The target is a DUF4325 domain-containing protein from Treponema, and the sequence used here may be just one domain of it. Its binding site is a largely nonpolar patch of loops and neighboring helices, with an aspartate supplying a negative charge.

Target sequence: MRGYNIMETLKIAECGNGYQYQGPRFDDLGPDSGEEFRDEYLIPWLKNNNNASELCVDFEGTVLFTPSFLEESFGGAIRKGFEIVRKIQFKNIPPDVKQQLAKYINKAKKQ

Starting design, a 79-residue minibinder: MEKAEFRVELIISEDGIESIVIAYPTAKQLKEILRNYFGEEGKEYKKIAKKLLKDLRKGVIEEDIENLKPNSKLRIKKL

Predicted starting complex, target first:
Amino acid sequence: MRGYNIMETLKIAECGNGYQYQGPRFDDLGPDSGEEFRDEYLIPWLKNNNNASELCVDFEGTVLFTPSFLEESFGGAIRKGFEIVRKIQFKNIPPDVKQQLAKYINKAKKQ
Amino acid sequence: MEKAEFRVELIISEDGIESIVIAYPTAKQLKEILRNYFGEEGKEYKKIAKKLLKDLRKGVIEEDIENLKPNSKLRIKKL
């Protein structure tokens, strides 16, 4: 057990219809929103894996990355009190998008 | 495994603030992105897709699409 890492991975492509084309910030602006992903998939996953040693979110399958989706999903989870988002490892995300996401996470504050 | 053929930026400017949607699509996915972003007029996205593919084969790497989505610019680069 000591040499065994427990990593839990959320594969976005397995959430809902897969969020291949990330939508707007809020549900009332259109489908596949950051609000929807945050509330229906990200936060429940964080609650279910609060004891995992490492958390990973995998963007494999994502084609289009929307700033407001990313900020609402991950920054929004932090605003709702889920500080553990700051420790999430991100896979299969382009470097320029990853840098953008890191900025959102760093700026977000618990409300 | 399909590899991305293009890097796409949709640049939206509001009140002097730029917001950049970034995509790494195949050609098929690029057509779908155009449908999703401009497809309310159906025919307009098809015209744009044809023009973009022709221009990209000639080496053009940036196109502005102001008529279909105000305050936005579409930039496409072949990978």

All structures and binding outcomes here are computational predictions, not experimental measurements.

The binder's second strand lies along the target's Val63–Pro67 stretch. Binder Ile22 and Tyr24 form backbone hydrogen bonds with target Phe65 and Val63, respectively, while binder Arg7 makes a salt bridge with target Asp96. The binder's first helix meets target Tyr21, Val63 and Leu64.

Each variant is made from, and compared with, the best design so far, called the working design. All substitutions are in the binder.

## Variant 1: position 20

Introduced into the starting design, Ile20→Val is a predicted improvement for binding. In the second strand, Ile20 grazes target Phe65, Pro67 and Gln100, and valine brushes only the last two. Valine keeps the β-branching that suits a strand and may fit more easily, though such light contacts explain little. Val20 is carried forward.

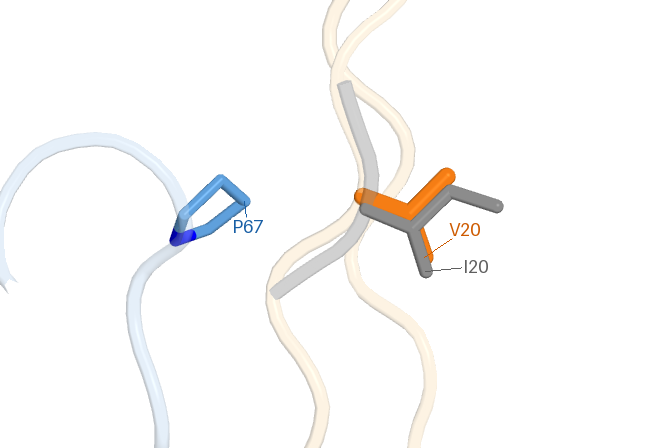
Ile20→Val beside target Pro67, with the old side chain gray, the new one orange and the target blue, as in all the close-ups. Dashes in these pictures mark polar contacts in a single prediction; only those that persist from model to model count as bonds in the text.

## Variant 2: positions 23, 35 and 43

Once Ala23→Leu, Arg35→Glu and Lys43→Gly are made, the modelled interaction is severely undermined. Leu23, in the second strand, rests against target Leu64 as alanine does, and binder Tyr24 gains contact with target Phe65. Positions 35 and 43 lie in helices and have no lasting target contact before or after. Leucine may crowd the interface, or glycine may destabilize its helix, but the effects cannot be separated. The working design stays.

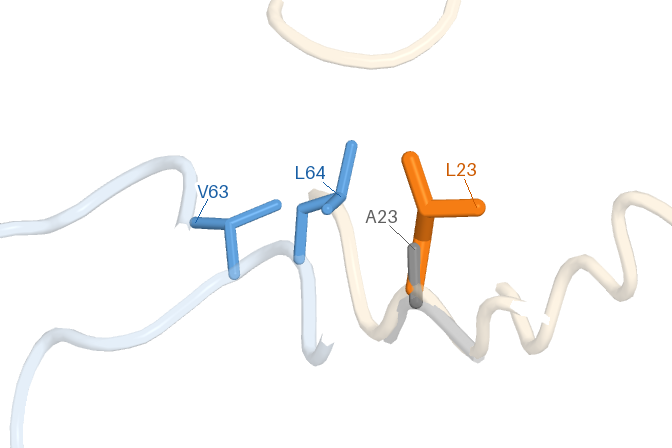
Ala23→Leu with target Val63 and Leu64.

## Variant 3: position 7

With Arg7→Glu in place, the binder is expected to bind far worse, and the change is dropped. Arg7 reaches from the first strand to pair with target Asp96, whereas the variant has no reliable bound arrangement. The likely cause is that glutamate both removes the salt bridge and brings like charges together.

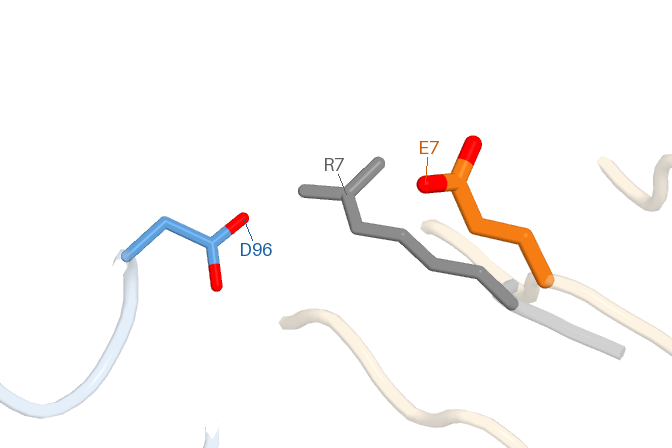
Arg7→Glu with target Asp96.

## Variant 4: position 24

The Tyr24→Lys variant's computed affinity declines sharply. In the loop after the second strand, Tyr24 lies against target Pro94 and Asp96 and hydrogen-bonds to the latter, while its backbone bonds to target Val63. With lysine, the binder cannot be placed with any certainty. A flexible positive chain, even near an aspartate, seems a poor replacement for the flat ring. Tyrosine stays.

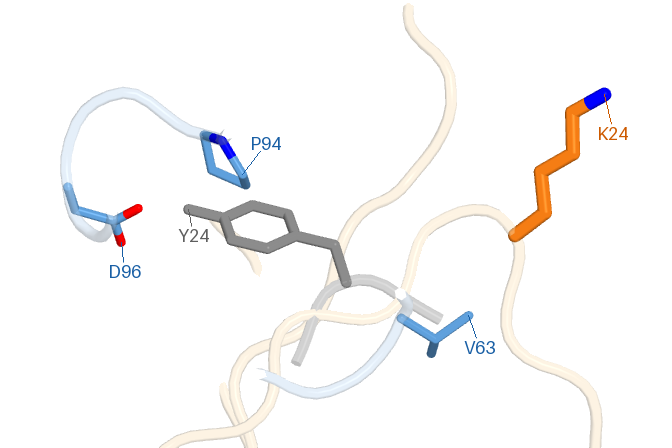
Tyr24→Lys laid onto the earlier design's pose, with target Val63, Pro94 and Asp96.

## Variant 5: positions 19, 20 and 72

Introduced together, Ser19→His, Val20→Thr and Ser72→Ile improve predicted binding. In the second strand, His19 lightly meets target Pro67, where serine makes no regular contact. Thr20, similar in shape to valine, keeps the faint contacts with target Pro67 and Gln100 and adds Phe65. Position 72, in the fourth strand, remains outside the interface. A histidine ring against proline could help, but no substitution is isolated. All three enter the working design.

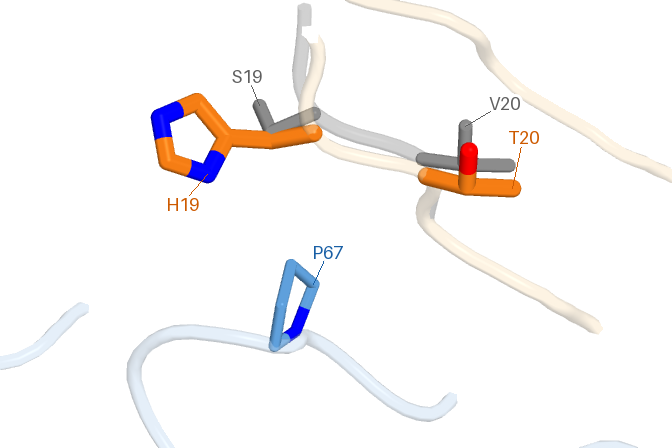
Val20→Thr and Ser19→His with target Pro67.

## Variant 6: positions 22, 23 and 32

Once Ile22→Val, Ala23→Leu and Glu32→Asp are made, the predicted interaction is greatly weakened. In the working design, Ile22 sits against target Val97, Ala23 against target Leu64, and Glu32, in the first helix, hydrogen-bonds to target Tyr21. The variant yields no dependable complex. Shortening two side chains while enlarging a third may spoil the fit in several places, and none is kept.

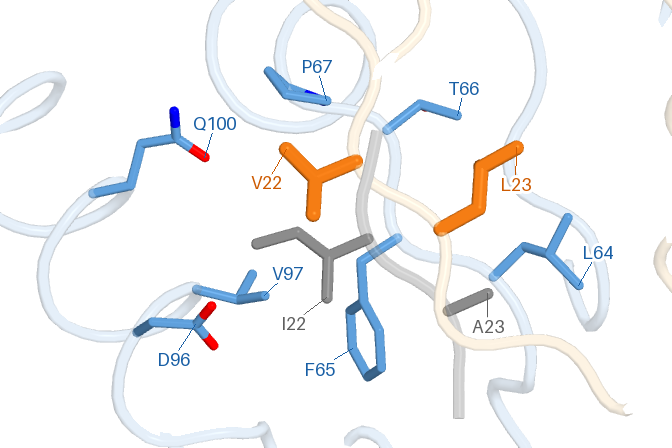
Ile22→Val and Ala23→Leu with target Leu64, Phe65, Thr66, Pro67, Asp96, Val97 and Gln100.

## Variant 7: positions 1, 20 and 23

With Met1→Asn, Thr20→Phe and Ala23→Leu in place, the binder is predicted to bind much worse. Beforehand, the terminal Met1 contacts target Glu60 and Gly61, Thr20 skims target Phe65, Pro67 and Gln100, and Ala23 meets target Leu64. Afterwards, the binder's position is uncertain. Added bulk along the strand is a plausible cause, though the recurring Leu23 prevents a separate judgment of phenylalanine. The variant is set aside.

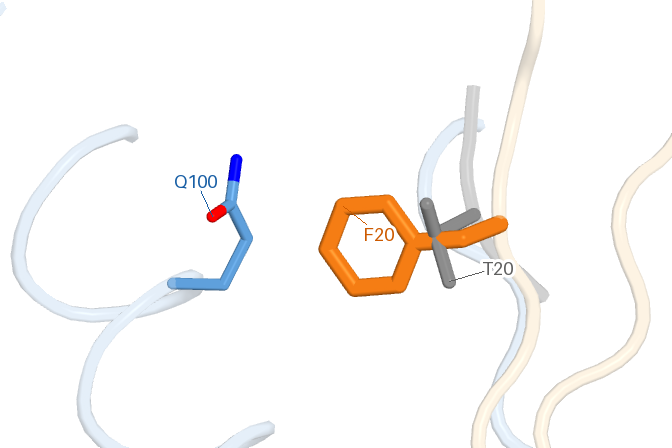
Thr20→Phe with target Gln100.

## Variant 8: position 23

The Ala23→Ile variant's computed affinity declines. Isoleucine touches target Val63 as well as Leu64, but binder Val21 loses target Thr66 and binder Ile33 loses target Leu64. The larger side chain appears to wedge the surfaces apart, gaining contact locally at its neighbors' expense. Alanine is retained.

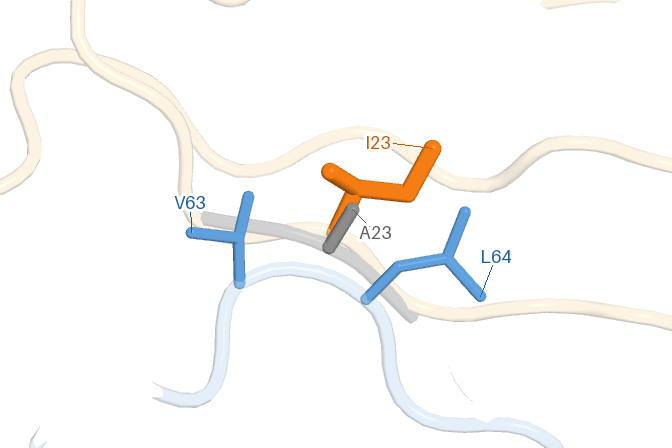
Ala23→Ile with target Val63 and Leu64.

## Variant 9: positions 1, 60 and 76

Introduced into the working design, Met1→His, Val60→Ser and Ile76→Val are a predicted gain for binding. Met1 lies against target Glu60 and Gly61, while histidine only brushes Glu60. Binder positions 60, in a loop, and 76, in the fourth strand, have no persistent target contact in either form. The contacts do not explain the gain. All three substitutions are carried forward.

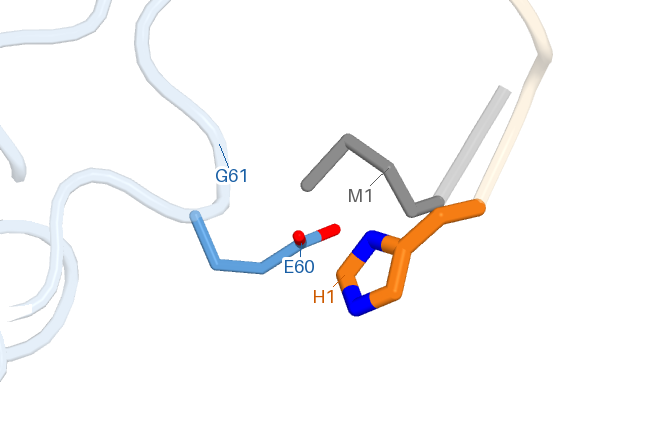
Met1→His with target Glu60 and Gly61.

## Variant 10: positions 7, 19 and 33

Once Arg7→Gln, His19→Tyr and Ile33→Lys are made, the modelled interaction is badly undermined, and no trustworthy placement emerges. In the working design, Arg7 pairs with target Asp96, His19 now rests on target Pro67, and Ile33, in the first helix, covers target Tyr21 and Leu64. Glutamine cannot form a salt bridge, and lysine brings charge to a nonpolar contact. Either could matter, as could the larger ring at 19. None is adopted.

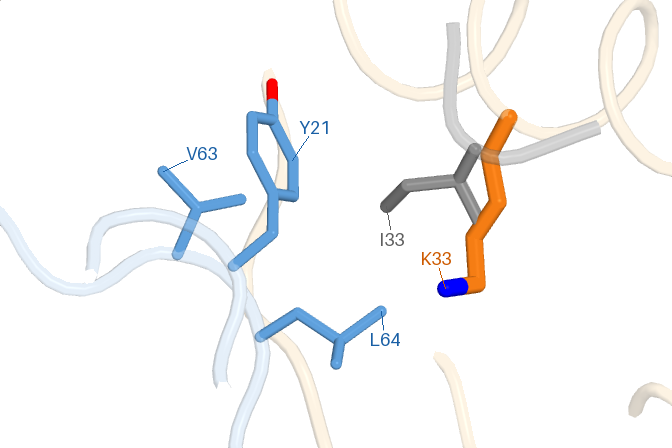
Ile33→Lys laid onto the earlier design's pose, with target Tyr21, Val63 and Leu64.

## Variant 11: position 24

With Tyr24→Phe in place, the binder is expected to bind worse. Phenylalanine preserves the backbone bond to target Val63 and the contact with target Pro94, but loses both the hydrogen bond and the packing with target Asp96. Since only a hydroxyl is removed, that group appears to contribute. The much larger loss with lysine suggests that the ring matters too. Tyr24 remains.

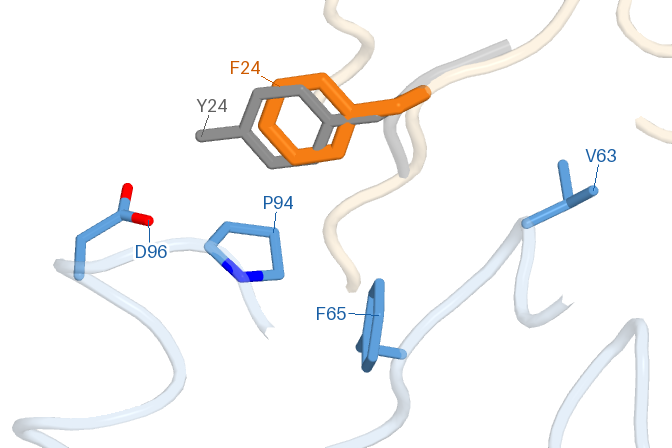
Tyr24→Phe with target Val63, Phe65, Pro94 and Asp96.

## Variant 12: position 25

The Pro25→Ser variant's computed affinity is about level with the working design's. Either residue in this loop makes only glancing contact with target Val63, which binder Ala23 also reaches in the variant. Proline's rigidity seems dispensable here, but serine offers no clear advantage and is not carried forward.

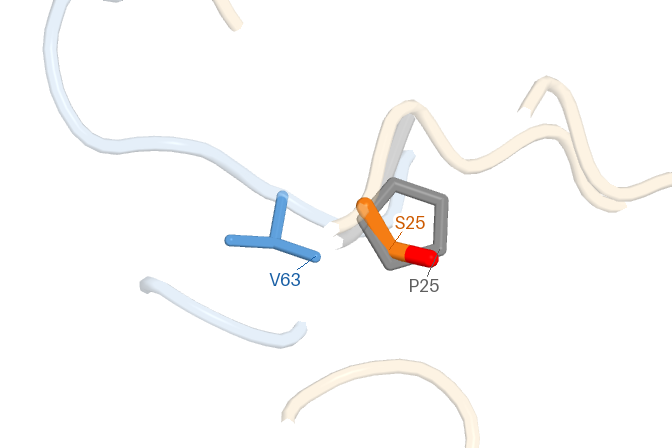
Pro25→Ser with target Val63.

## Variant 13: positions 7, 23 and 32

Introduced together, Arg7→Gln, Ala23→Lys and Glu32→Gln are a major setback for predicted binding. The variant has no well-defined bound position. It gives up the charge that pairs with target Asp96, puts a long charged chain by target Leu64, and neutralizes Glu32, which now lies against target Tyr21. The first two changes echo earlier losses, so little can be inferred about position 32. The working design is unchanged.

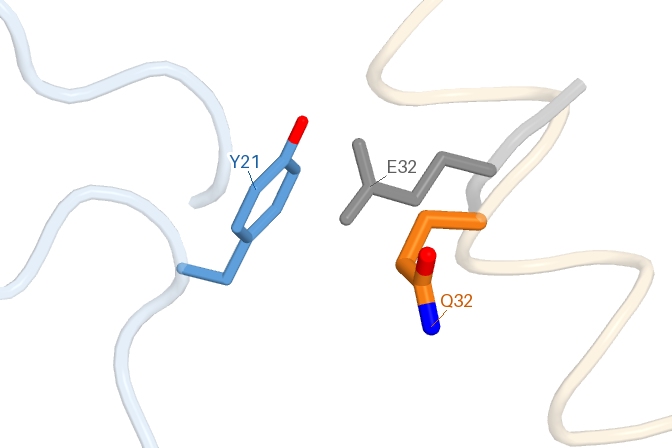
Glu32→Gln laid onto the earlier design's pose, with target Tyr21.

## Variant 14: positions 10, 22 and 37

Once Leu10→Gln, Ile22→Val and Tyr37→Arg are made, the predicted interaction is far weaker. Leu10, in the first strand, and Tyr37, in the first helix, both graze target Leu64, and their replacements lose that contact. Val22 retains isoleucine's backbone bond to target Phe65 and contact with Val97. Binder Tyr24 gains target Phe65, but binder Val21 loses target Thr66 and binder Ile33 loses target Leu64. The nonpolar surround of Leu64 may be loosening, though the blame cannot be divided. The variant is discarded.

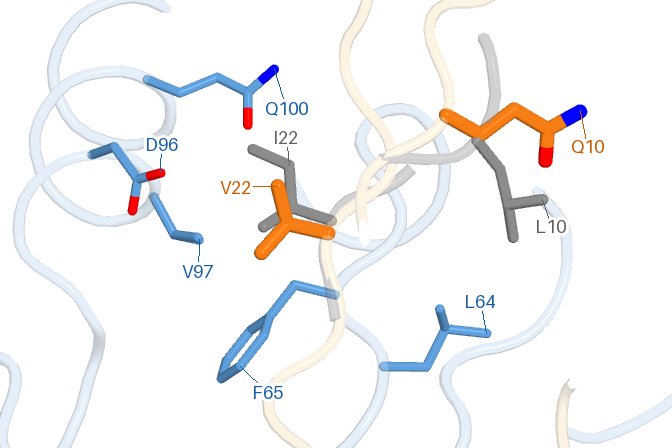
Ile22→Val and Leu10→Gln with target Leu64, Phe65, Asp96, Val97 and Gln100.

## Variant 15: positions 21, 23 and 32

With Val21→Tyr, Ala23→Trp and Glu32→Leu in place, the binder is expected to bind far less well, and no credible complex is found. Binder Val21 normally fits against target Leu64 and Thr66, with Ala23 also against Leu64. Large rings here probably keep the strand from approaching closely. Leucine also removes the polar group beside target Tyr21. None of these changes is kept.

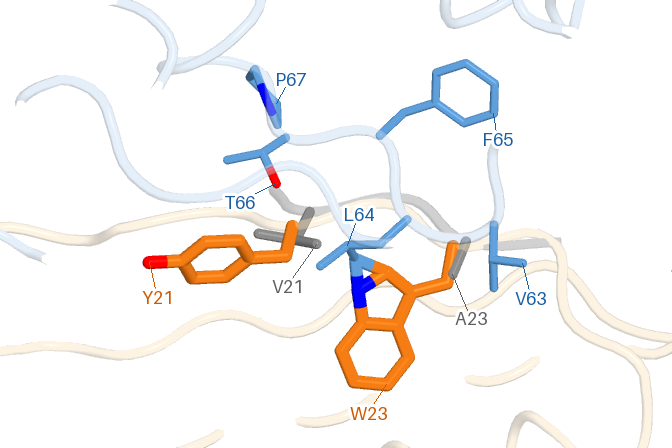
Val21→Tyr and Ala23→Trp with target Val63, Leu64, Phe65, Thr66 and Pro67.

## Variant 16: position 37

The Tyr37→Gly variant's modelled affinity falls below the working design's. Tyrosine's light touch on target Leu64 disappears. Because that contact is small and glycine favors helices poorly, the loss may also reflect weaker support for the binder's first helix. Tyrosine is retained.

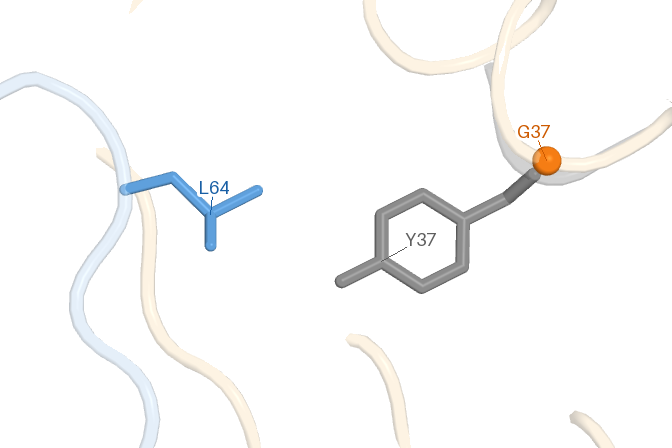
Tyr37→Gly with target Leu64.

## Variant 17: positions 1, 22 and 23

Introduced as a set, His1→Met, Ile22→Leu and Ala23→Leu are a large predicted setback. Met1 lacks histidine's faint contact with target Glu60. Leu22 keeps the backbone bond to target Phe65 but loses Val97, while Leu23 still meets target Leu64. Binder Tyr24 gains target Phe65, yet binder Val21, Gln29 and Ile33 lose target Thr66, Val63 and Leu64, respectively. This resembles the wedging inferred for Ile23, although the other substitutions may contribute. The working design stands.

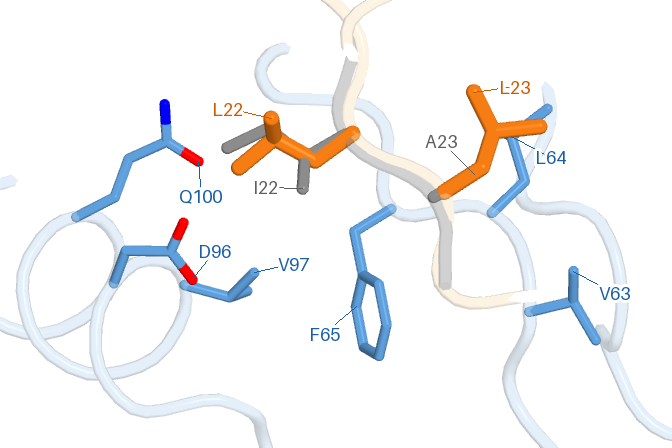
Ile22→Leu and Ala23→Leu with target Val63, Leu64, Phe65, Asp96, Val97 and Gln100.

## The resulting design

The best design overall is variant 9, which carries Met1→His, Ser19→His, Ile20→Thr, Val60→Ser, Ser72→Ile and Ile76→Val. It is predicted to bind far better than the starting design, and its interface is modelled with confidence.

Final sequence: HEKAEFRVELIISEDGIEHTVIAYPTAKQLKEILRNYFGEEGKEYKKIAKKLLKDLRKGSIEEDIENLKPNIKLRVKKL

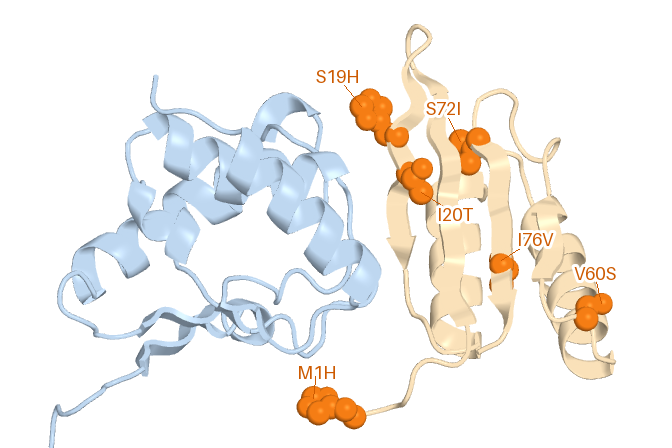
The whole final complex, with the target pale blue, the binder pale orange and side chains that differ from the start as orange spheres.

## What this target wants

The predictions favor a binder strand held close to the target, with backbone bonds from positions 22 and 24 to target Phe65 and Val63. Around target Asp96, they favor a positive Arg7 and both the ring and hydroxyl of Tyr24. Position 23 is best left as alanine, since every variant that enlarges it fares worse.

Binder Val21, Ile22 and Ile33 supply nonpolar contacts with target Leu64, Thr66, Val97 and Tyr21, supported by Gln29, Glu32 and Tyr37. Keeping them is the favored course, although of these only Tyr37 is changed alone. The predicted gains come at the margins or away from the interface, and include a compact β-branched residue at 20 and, within a combined change, histidine at 19 beside target Pro67.

The predictions argue against a negative charge facing target Asp96 and glycine at binder position 37. Less directly, they also disfavor bulky or charged side chains pressed against target Leu64.